Mutating a minibinder against a DUF1491 protein

The target was a DUF1491 domain-containing protein from Hyphomicrobiales.

Target sequence: MVRLTSDFWVSALIRKVEGAGGFAYLARRGAGEAGAIFVRVSGCSGRSDLYAPAPQASYDDEADGERRFQRILHEADDLAIGERMEREIRFDPDLWLVELENIGATAEFLALAPEN

Starting binder, 72 residues: GEAERLARRAEDIYNLLDPYFRRLFLRALRHILKQYFGGNGEPPPDPEALEEFYRDLSEMLDQFERHIRRQQ

Computed backbone of the complex, before any changes:
């Protein structure tokens, strides 16, 4: 099995969200092969959760293709998300940011690491 | 040129969006502009970066346009 590049994985996520009736867009393009992927998830509350790559995702054989995410901000406003992403981009300019709206259960779209 | 065509397309899409999605559109545009033009608005220094900007902007516009078509 060929591992998914970050570019392909992001494109697939956007298509999956759109196919389920949600909205998704690419807010920042990163490195196509292996750039870290961050995901902002917003709902009707106007608040957002921010997801970063989970540490275990970097241990997995690339052939498995699974990317796992951990929530690093919970119910944050736009300012908090923006400030956090500016810090992450300064640390790693190769990261991707995808923003999702109205997706219902996040676990249907992202493989989530256990909280805590 | 391509810049003018993309600017007109962006304006047309923006004018078709409801107020909530207009805010999302401006946020998305701000991200792309910041990535390629920095905080001072200067154009990218090389032709490849400019082409990447046009590609990313066009893809963003495609995403919002698909949303508009589903609303109709």
């Amino acid at each position: 099995m060929v591992r998914l590049t970050s570019d392909f994985w992001v494109s697939a996520l956007i298509r999956k969200v759109e196919g389920a009736g949600g909205f998704a867009y690419l807010a920042r393009r990163g490195a196509g092969e292996a750039g870290a992927i961050f995901v902002r998830v917003s709902g009707c509350s106007g608040r957002s959760d921010l997801y970063a790559p989970a540490p275990q995702a970097s241990y997995d054989d690339e052939a498995d293709g699974e990317r796992r995410f951990q929530r690093i901000l919970h119910e944050a406003d736009d300012l908090a998300i923006g400030e956090r992403m500016e810090r992450e981009i300064r640390f790693d300019p190769d990261l991707w940011l995808v923003e999702l709206e109205n997706i219902g259960a996040t676990a249907e779209f992202l493989a989530l690491a256990p909280e805590n | 040129g391509e810049a003018e065509r993309l600017a007109r397309r962006a304006e047309d899409i923006y004018n078709l969006l409801d107020p909530y999605f207009r805010r999302l559109f401006l946020r998305a545009l701000r991200h792309i502009l910041k990535q390629y033009f920095g905080g001072n608005g200067e154009p990218p220094p090389d032709p490849e970066a400019l082409e990447e900007f046009y590609r990313d902007l066009s893809e963003m516009l495609d995403q919002f346009e698909r949303h508009i078509r589903r609303q109709q």

All structures and outcomes here are computed predictions, and none was measured in an experiment.

The first variant put aspartate in place of Arg66, which formed a salt bridge from the binder's third helix to the target's Glu18. Predicted binding was greatly reduced, and the starting design remained the baseline. The model could not place the mutant reliably, probably because an attraction to Glu18 had become a repulsion between two acids.

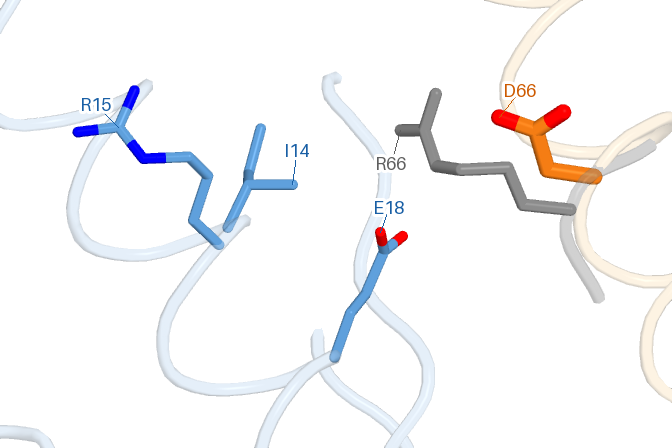
Aspartate (orange) in place of the binder's Arg66 (gray), with target residues Ile14, Arg15 and Glu18 in blue. These views use one predicted model apiece and draw its polar contacts as dashes; the text follows the consensus of the predictions, so the two can differ.

On the binder's second helix, valine went in place of Leu24, which rested against the target's Phe23 and Glu101. This variant ranked better and became the baseline. Valine only grazed those residues and Tyr25, and the binder's Arg27 lost its hydrogen bond to the target's Tyr25. The contacts do not explain the gain, though a shorter side chain may have eased crowding.

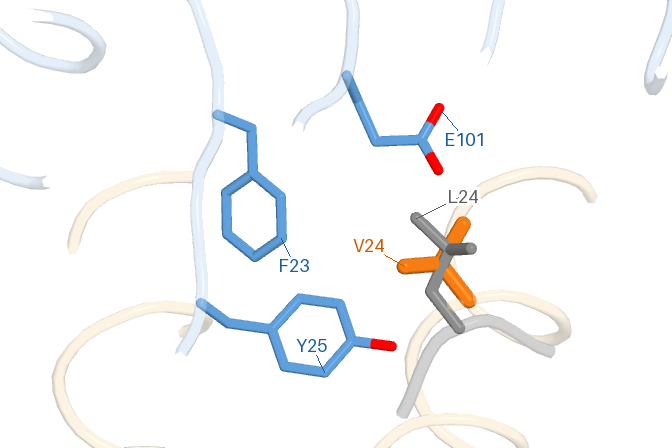
Valine in place of Leu24, with the target's Phe23, Tyr25 and Glu101.

Next came alanine in place of the binder's Tyr20, which lay against the target's Glu101 and hydrogen-bonded to it. The mutation was predicted to be very damaging, and no dependable pose emerged. Alanine has neither the ring nor the hydroxyl, so the loss of either could have been responsible.

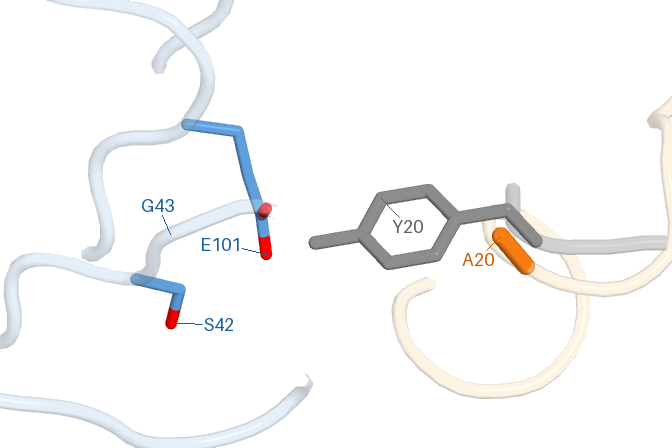
Alanine in place of Tyr20, with the target's Ser42, Gly43 and Glu101.

Isoleucine was tried in place of the binder's Phe21, whose ring met the target's Phe23. Predicted binding was reduced. Isoleucine touched Phe23 and Glu101, and the binder's Val24 and Met60 gained packing. However, its His31 lost contact with the target's Ala27 and Glu99, and its Gln35 lost a hydrogen bond to the backbone of the target's Arg29. A branched side chain may seat the helix differently from a flat ring.

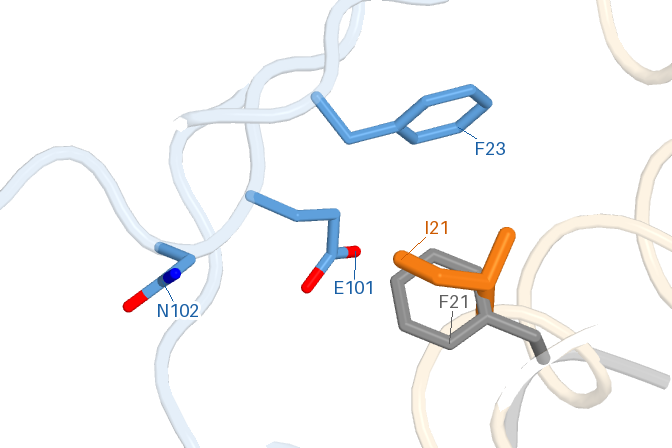
Isoleucine in place of Phe21, with the target's Phe23, Glu101 and Asn102.

Another variant had valine in place of Met60, a third-helix binder residue with no lasting contact with the target. Predicted binding improved, so Val60 joined Val24 in the baseline. The new side chain just brushed the target's Tyr25 and Leu26. Such light contact explains little, but compact valine may fit beside this strand more easily than long, flexible methionine.

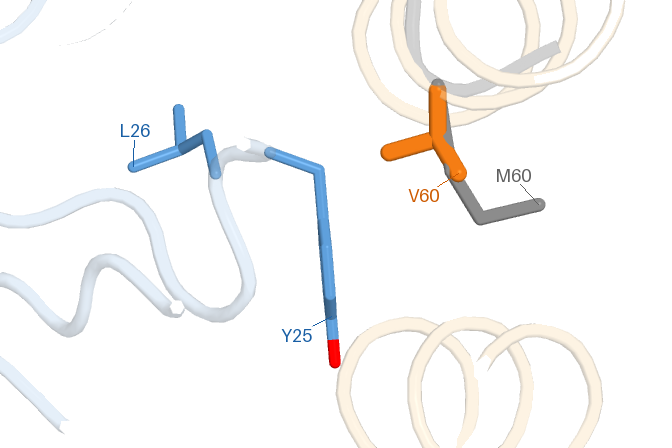
Valine in place of Met60, with the target's Tyr25 and Leu26.

Alanine then went in place of the binder's Arg69, which also made no consistent contact with the target. Predicted binding was essentially unchanged, and the baseline kept its arginine. Alanine stayed clear of the target too, which likely explains the tolerance, although the binder's Arg70 lost a hydrogen bond to the backbone of the target's Glu18.

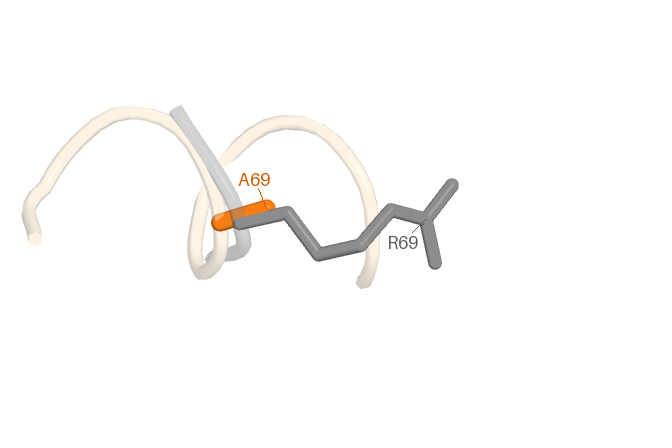
Alanine in place of Arg69, with no target residue near enough to draw.

Back on the second helix, glutamine was put in place of Ala28, whose methyl group sat against the target's Tyr25. The variant ranked far worse. The binder adopted a different pose, with glutamine against the target's Asp78. The original arrangement probably had no room for a longer, polar side chain.

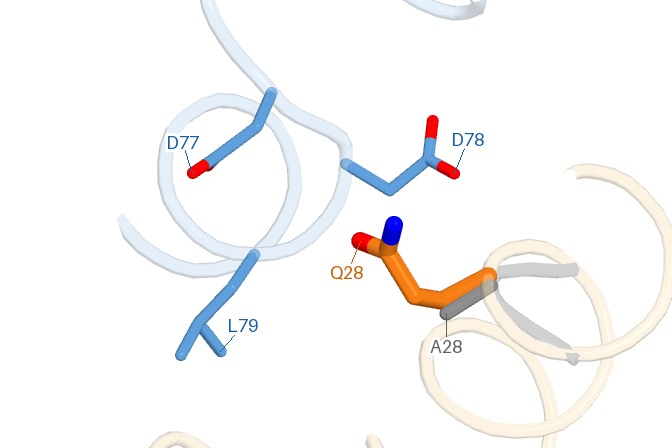
Glutamine in place of Ala28, with the old binder overlaid on the new pose beside the target's Asp77, Asp78 and Leu79.

The next mutation was isoleucine in place of the binder's Tyr36, which only skimmed the target's Arg29. Predicted binding fell sharply. Isoleucine made no stable contact with the target, but losing so faint a touch hardly accounts for the result. The tyrosine may have helped support the binder's own fold.

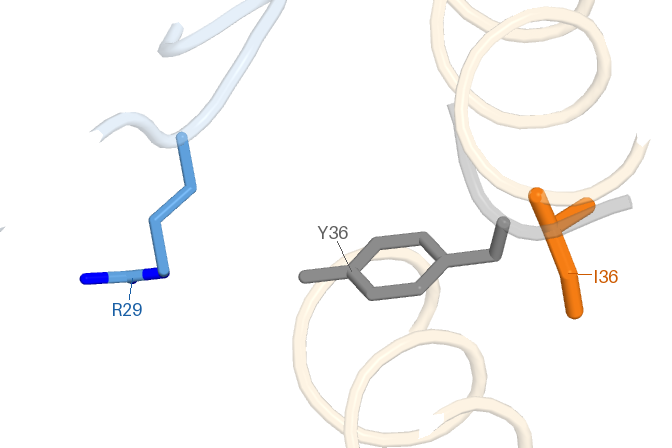
Isoleucine in place of Tyr36, with the target's Arg29.

Tryptophan in place of the binder's Phe21 enlarged the ring that faced the target's Phe23. This was predicted to be highly damaging. The binder docked differently, with tryptophan lying on the target's Leu79, Gly82, Glu83 and Glu86 and hydrogen-bonding to Glu86. Taken with the isoleucine result, this suggested that the site needed phenylalanine's size and shape, and that hydrophobicity alone was not enough.

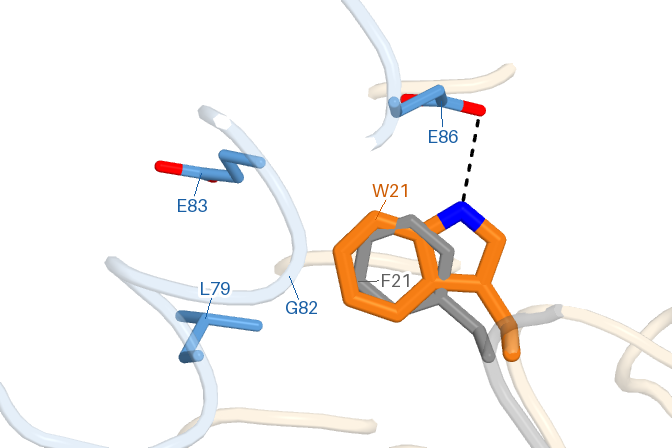
Tryptophan in place of Phe21, with the old binder overlaid on the new pose beside the target's Leu79, Gly82, Glu83 and Glu86.

Alanine in place of the binder's Tyr20 was tried again, now with Val60 present and the tyrosine still packed and hydrogen-bonded against the target's Glu101. It ranked worse than the baseline. Alanine had no persistent target contact, while the binder's Val24 settled against Glu101. The penalty was smaller than before, but both results suggested that the tyrosine helped anchor this end of the helix.

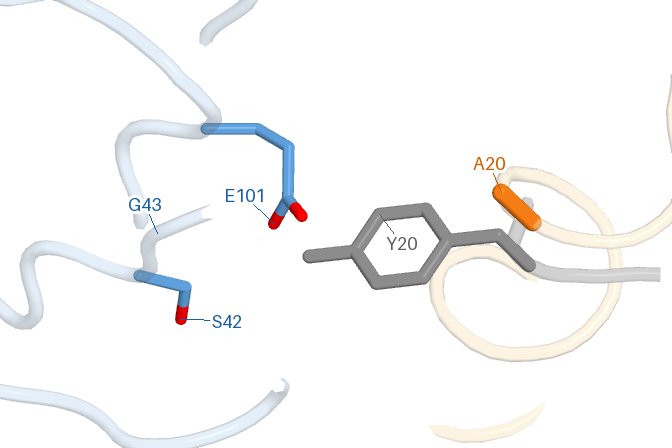
Alanine in place of Tyr20, with the target's Ser42, Gly43 and Glu101.

Isoleucine was then put in place of the binder's Arg27, which formed salt bridges with the target's Asp78, Glu99 and Glu101 and lay against the like-charged Arg40. Predicted binding dropped steeply. Isoleucine made only glancing contact with the target's Tyr25, and the binder's Tyr20 no longer packed against Glu101. The acidic cluster had presumably lost a partner that a short, uncharged side chain could not replace.

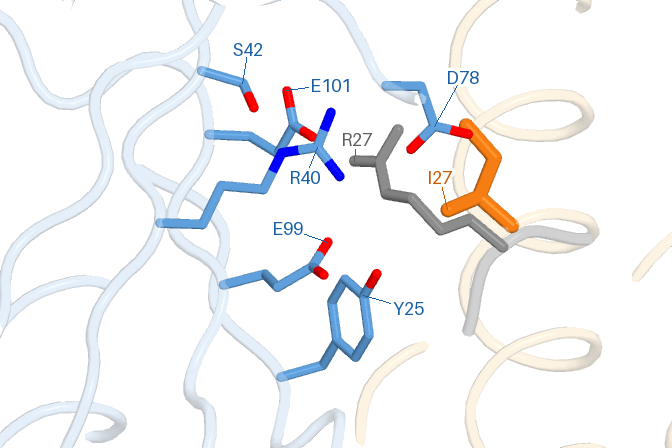
Isoleucine in place of Arg27, with the target's Tyr25, Arg40, Ser42, Asp78, Glu99 and Glu101.

Tyrosine in place of the binder's Ala28 brought a ring to the spot where a methyl group had met the target's Tyr25. This variant ranked much worse. The ring contacted the target's Phe23, Tyr25 and Glu99 and hydrogen-bonded to Glu99, but the pose shifted. The binder's Tyr20 slid from the target's Glu101 to Gly43 and Cys44, Val24 moved against Glu101, and Arg27 lost its Glu99 salt bridge and its packing on Arg40. The added bulk apparently displaced more valuable interactions than it created.

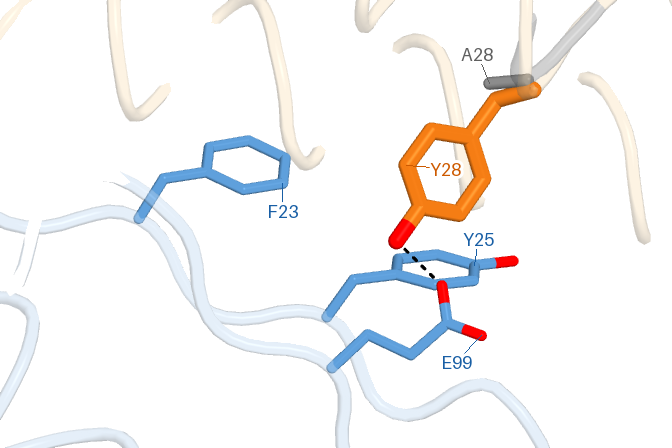
Tyrosine in place of Ala28, with the old binder overlaid on the new pose beside the target's Phe23, Tyr25 and Glu99.

Glycine in place of the binder's Ala28 removed the methyl group facing the target's Tyr25 altogether. Predicted binding was strongly reduced. The pose changed, leaving glycine barely in reach of the target's Asp78. Since larger residues had also fared badly, alanine seemed to fill a small space exactly, and glycine may additionally have loosened the helix.

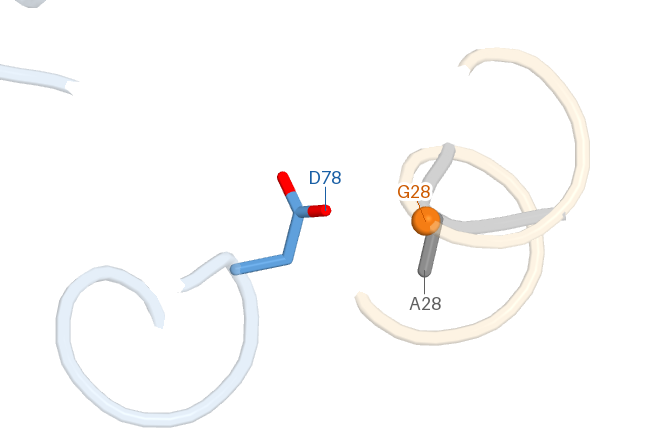
Glycine in place of Ala28, with the old binder overlaid on the new pose beside the target's Asp78.

On the binder's third helix, leucine went in place of Gln63, which in this baseline leaned on the target's Phe23 and Tyr25. The mutation was predicted to be severely damaging. Leucine kept only the Tyr25 contact, and the binder's Tyr20 stopped packing on the target's Glu101 as Val24 began to. Although leucine often suits aromatic neighbors, its branched bulk may have fitted awkwardly here.

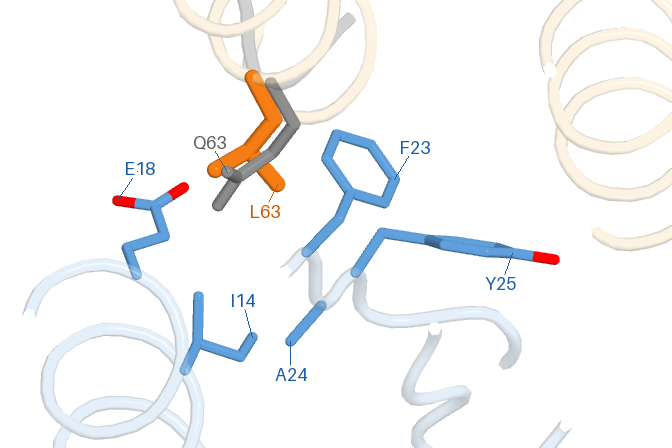
Leucine in place of Gln63, with the target's Glu18, Phe23, Ala24 and Tyr25.

Isoleucine in place of the binder's Phe21, the partner of the target's Phe23, was revisited with Val60 present. It ranked far worse. Isoleucine again touched Phe23 and Glu101, and this time the pose shifted. The binder's Gln63 gained a hydrogen bond to the backbone of the target's Leu26, and its Arg70 a salt bridge to Glu18, but its Tyr20 and Arg27 both lost their hold on Glu101. Once more, the phenyl ring appeared to keep other contacts aligned.

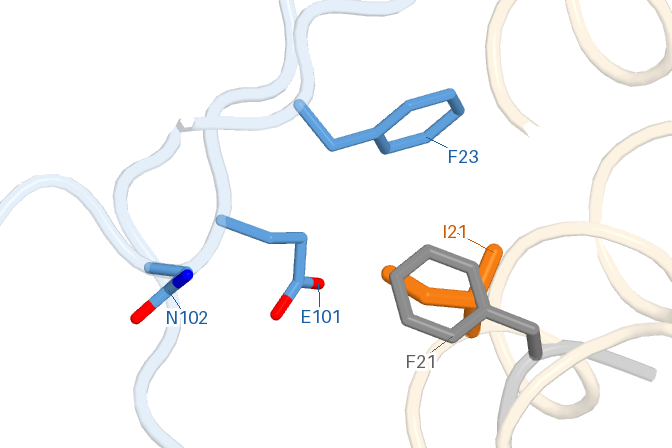
Isoleucine in place of Phe21, with the target's Phe23, Glu101 and Asn102.

Asparagine was tried in place of the binder's Ile32, which lightly touched the target's Ala27. Predicted binding was much reduced. Asparagine made the same faint contact, so the interface offered no explanation. A polar residue here may have weakened the hydrophobic packing between the binder's helices.

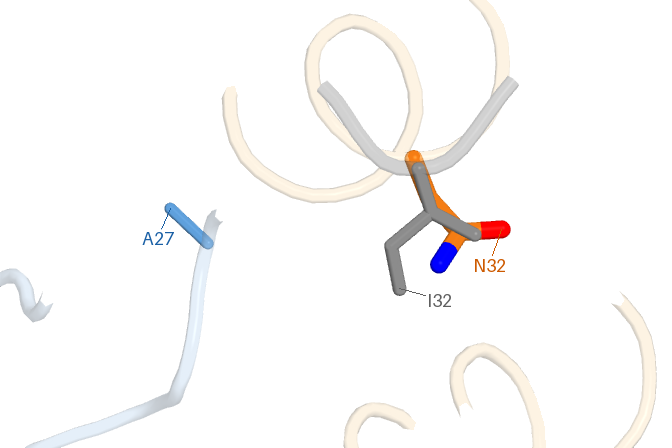
Asparagine in place of Ile32, with the target's Ala27.

Alanine in place of the binder's Gln63 shortened the side chain lying against the target's Phe23 and Tyr25. This was predicted to be advantageous, and the variant became the baseline. Alanine only brushed the target's Phe23, Ala24 and Tyr25, while the binder's Arg27 gained packing against the target's Glu99. Set beside the leucine result, this suggested that a small residue let the helix sit more comfortably on the strand.

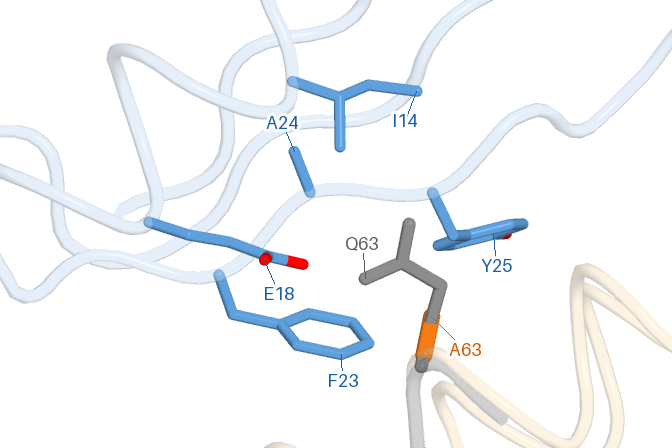
Alanine in place of Gln63, with the target's Glu18, Phe23, Ala24 and Tyr25.

That variant was the best overall, carrying valine in place of Leu24, valine in place of Met60 and alanine in place of Gln63. It ranked far better than the starting design, and its interface was predicted with confidence.

Final binder: GEAERLARRAEDIYNLLDPYFRRVFLRALRHILKQYFGGNGEPPPDPEALEEFYRDLSEVLDAFERHIRRQQ

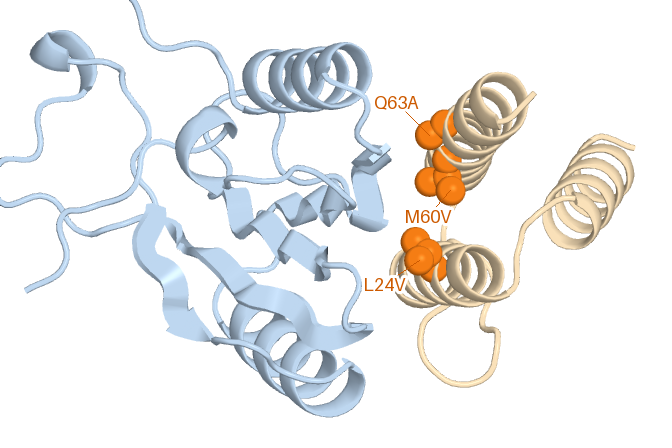
The final complex, with the target in pale blue, the binder in pale orange and the side chains that differ from the start as orange spheres.

Against this target, the predictions favored a close fit over the strand carrying Phe23 and Tyr25. On the binder, that meant phenylalanine at position 21, alanine at 28, and compact side chains nearby: valine at 24 and 60, and alanine at 63. Around that patch they favored polar anchors, with the binder's Tyr20 on the target's Glu101, Arg27 in the acidic cluster of Asp78, Glu99 and Glu101, and Arg66 opposite Glu18.

The modelled interface also paired the binder's Phe64 and His67 with the target's Phe23, His31 with Glu99, Lys34 with Glu86, and Gln35, Asp56 and Glu59 with Arg29, although none of these positions was mutated.

The predictions argued against stripping or reversing the anchors, reshaping the ring at binder position 21, going larger or smaller than alanine at 28, and putting leucine at 63. They also favored keeping the binder's Ile32 and Tyr36, which hardly touched the target but proved costly to replace.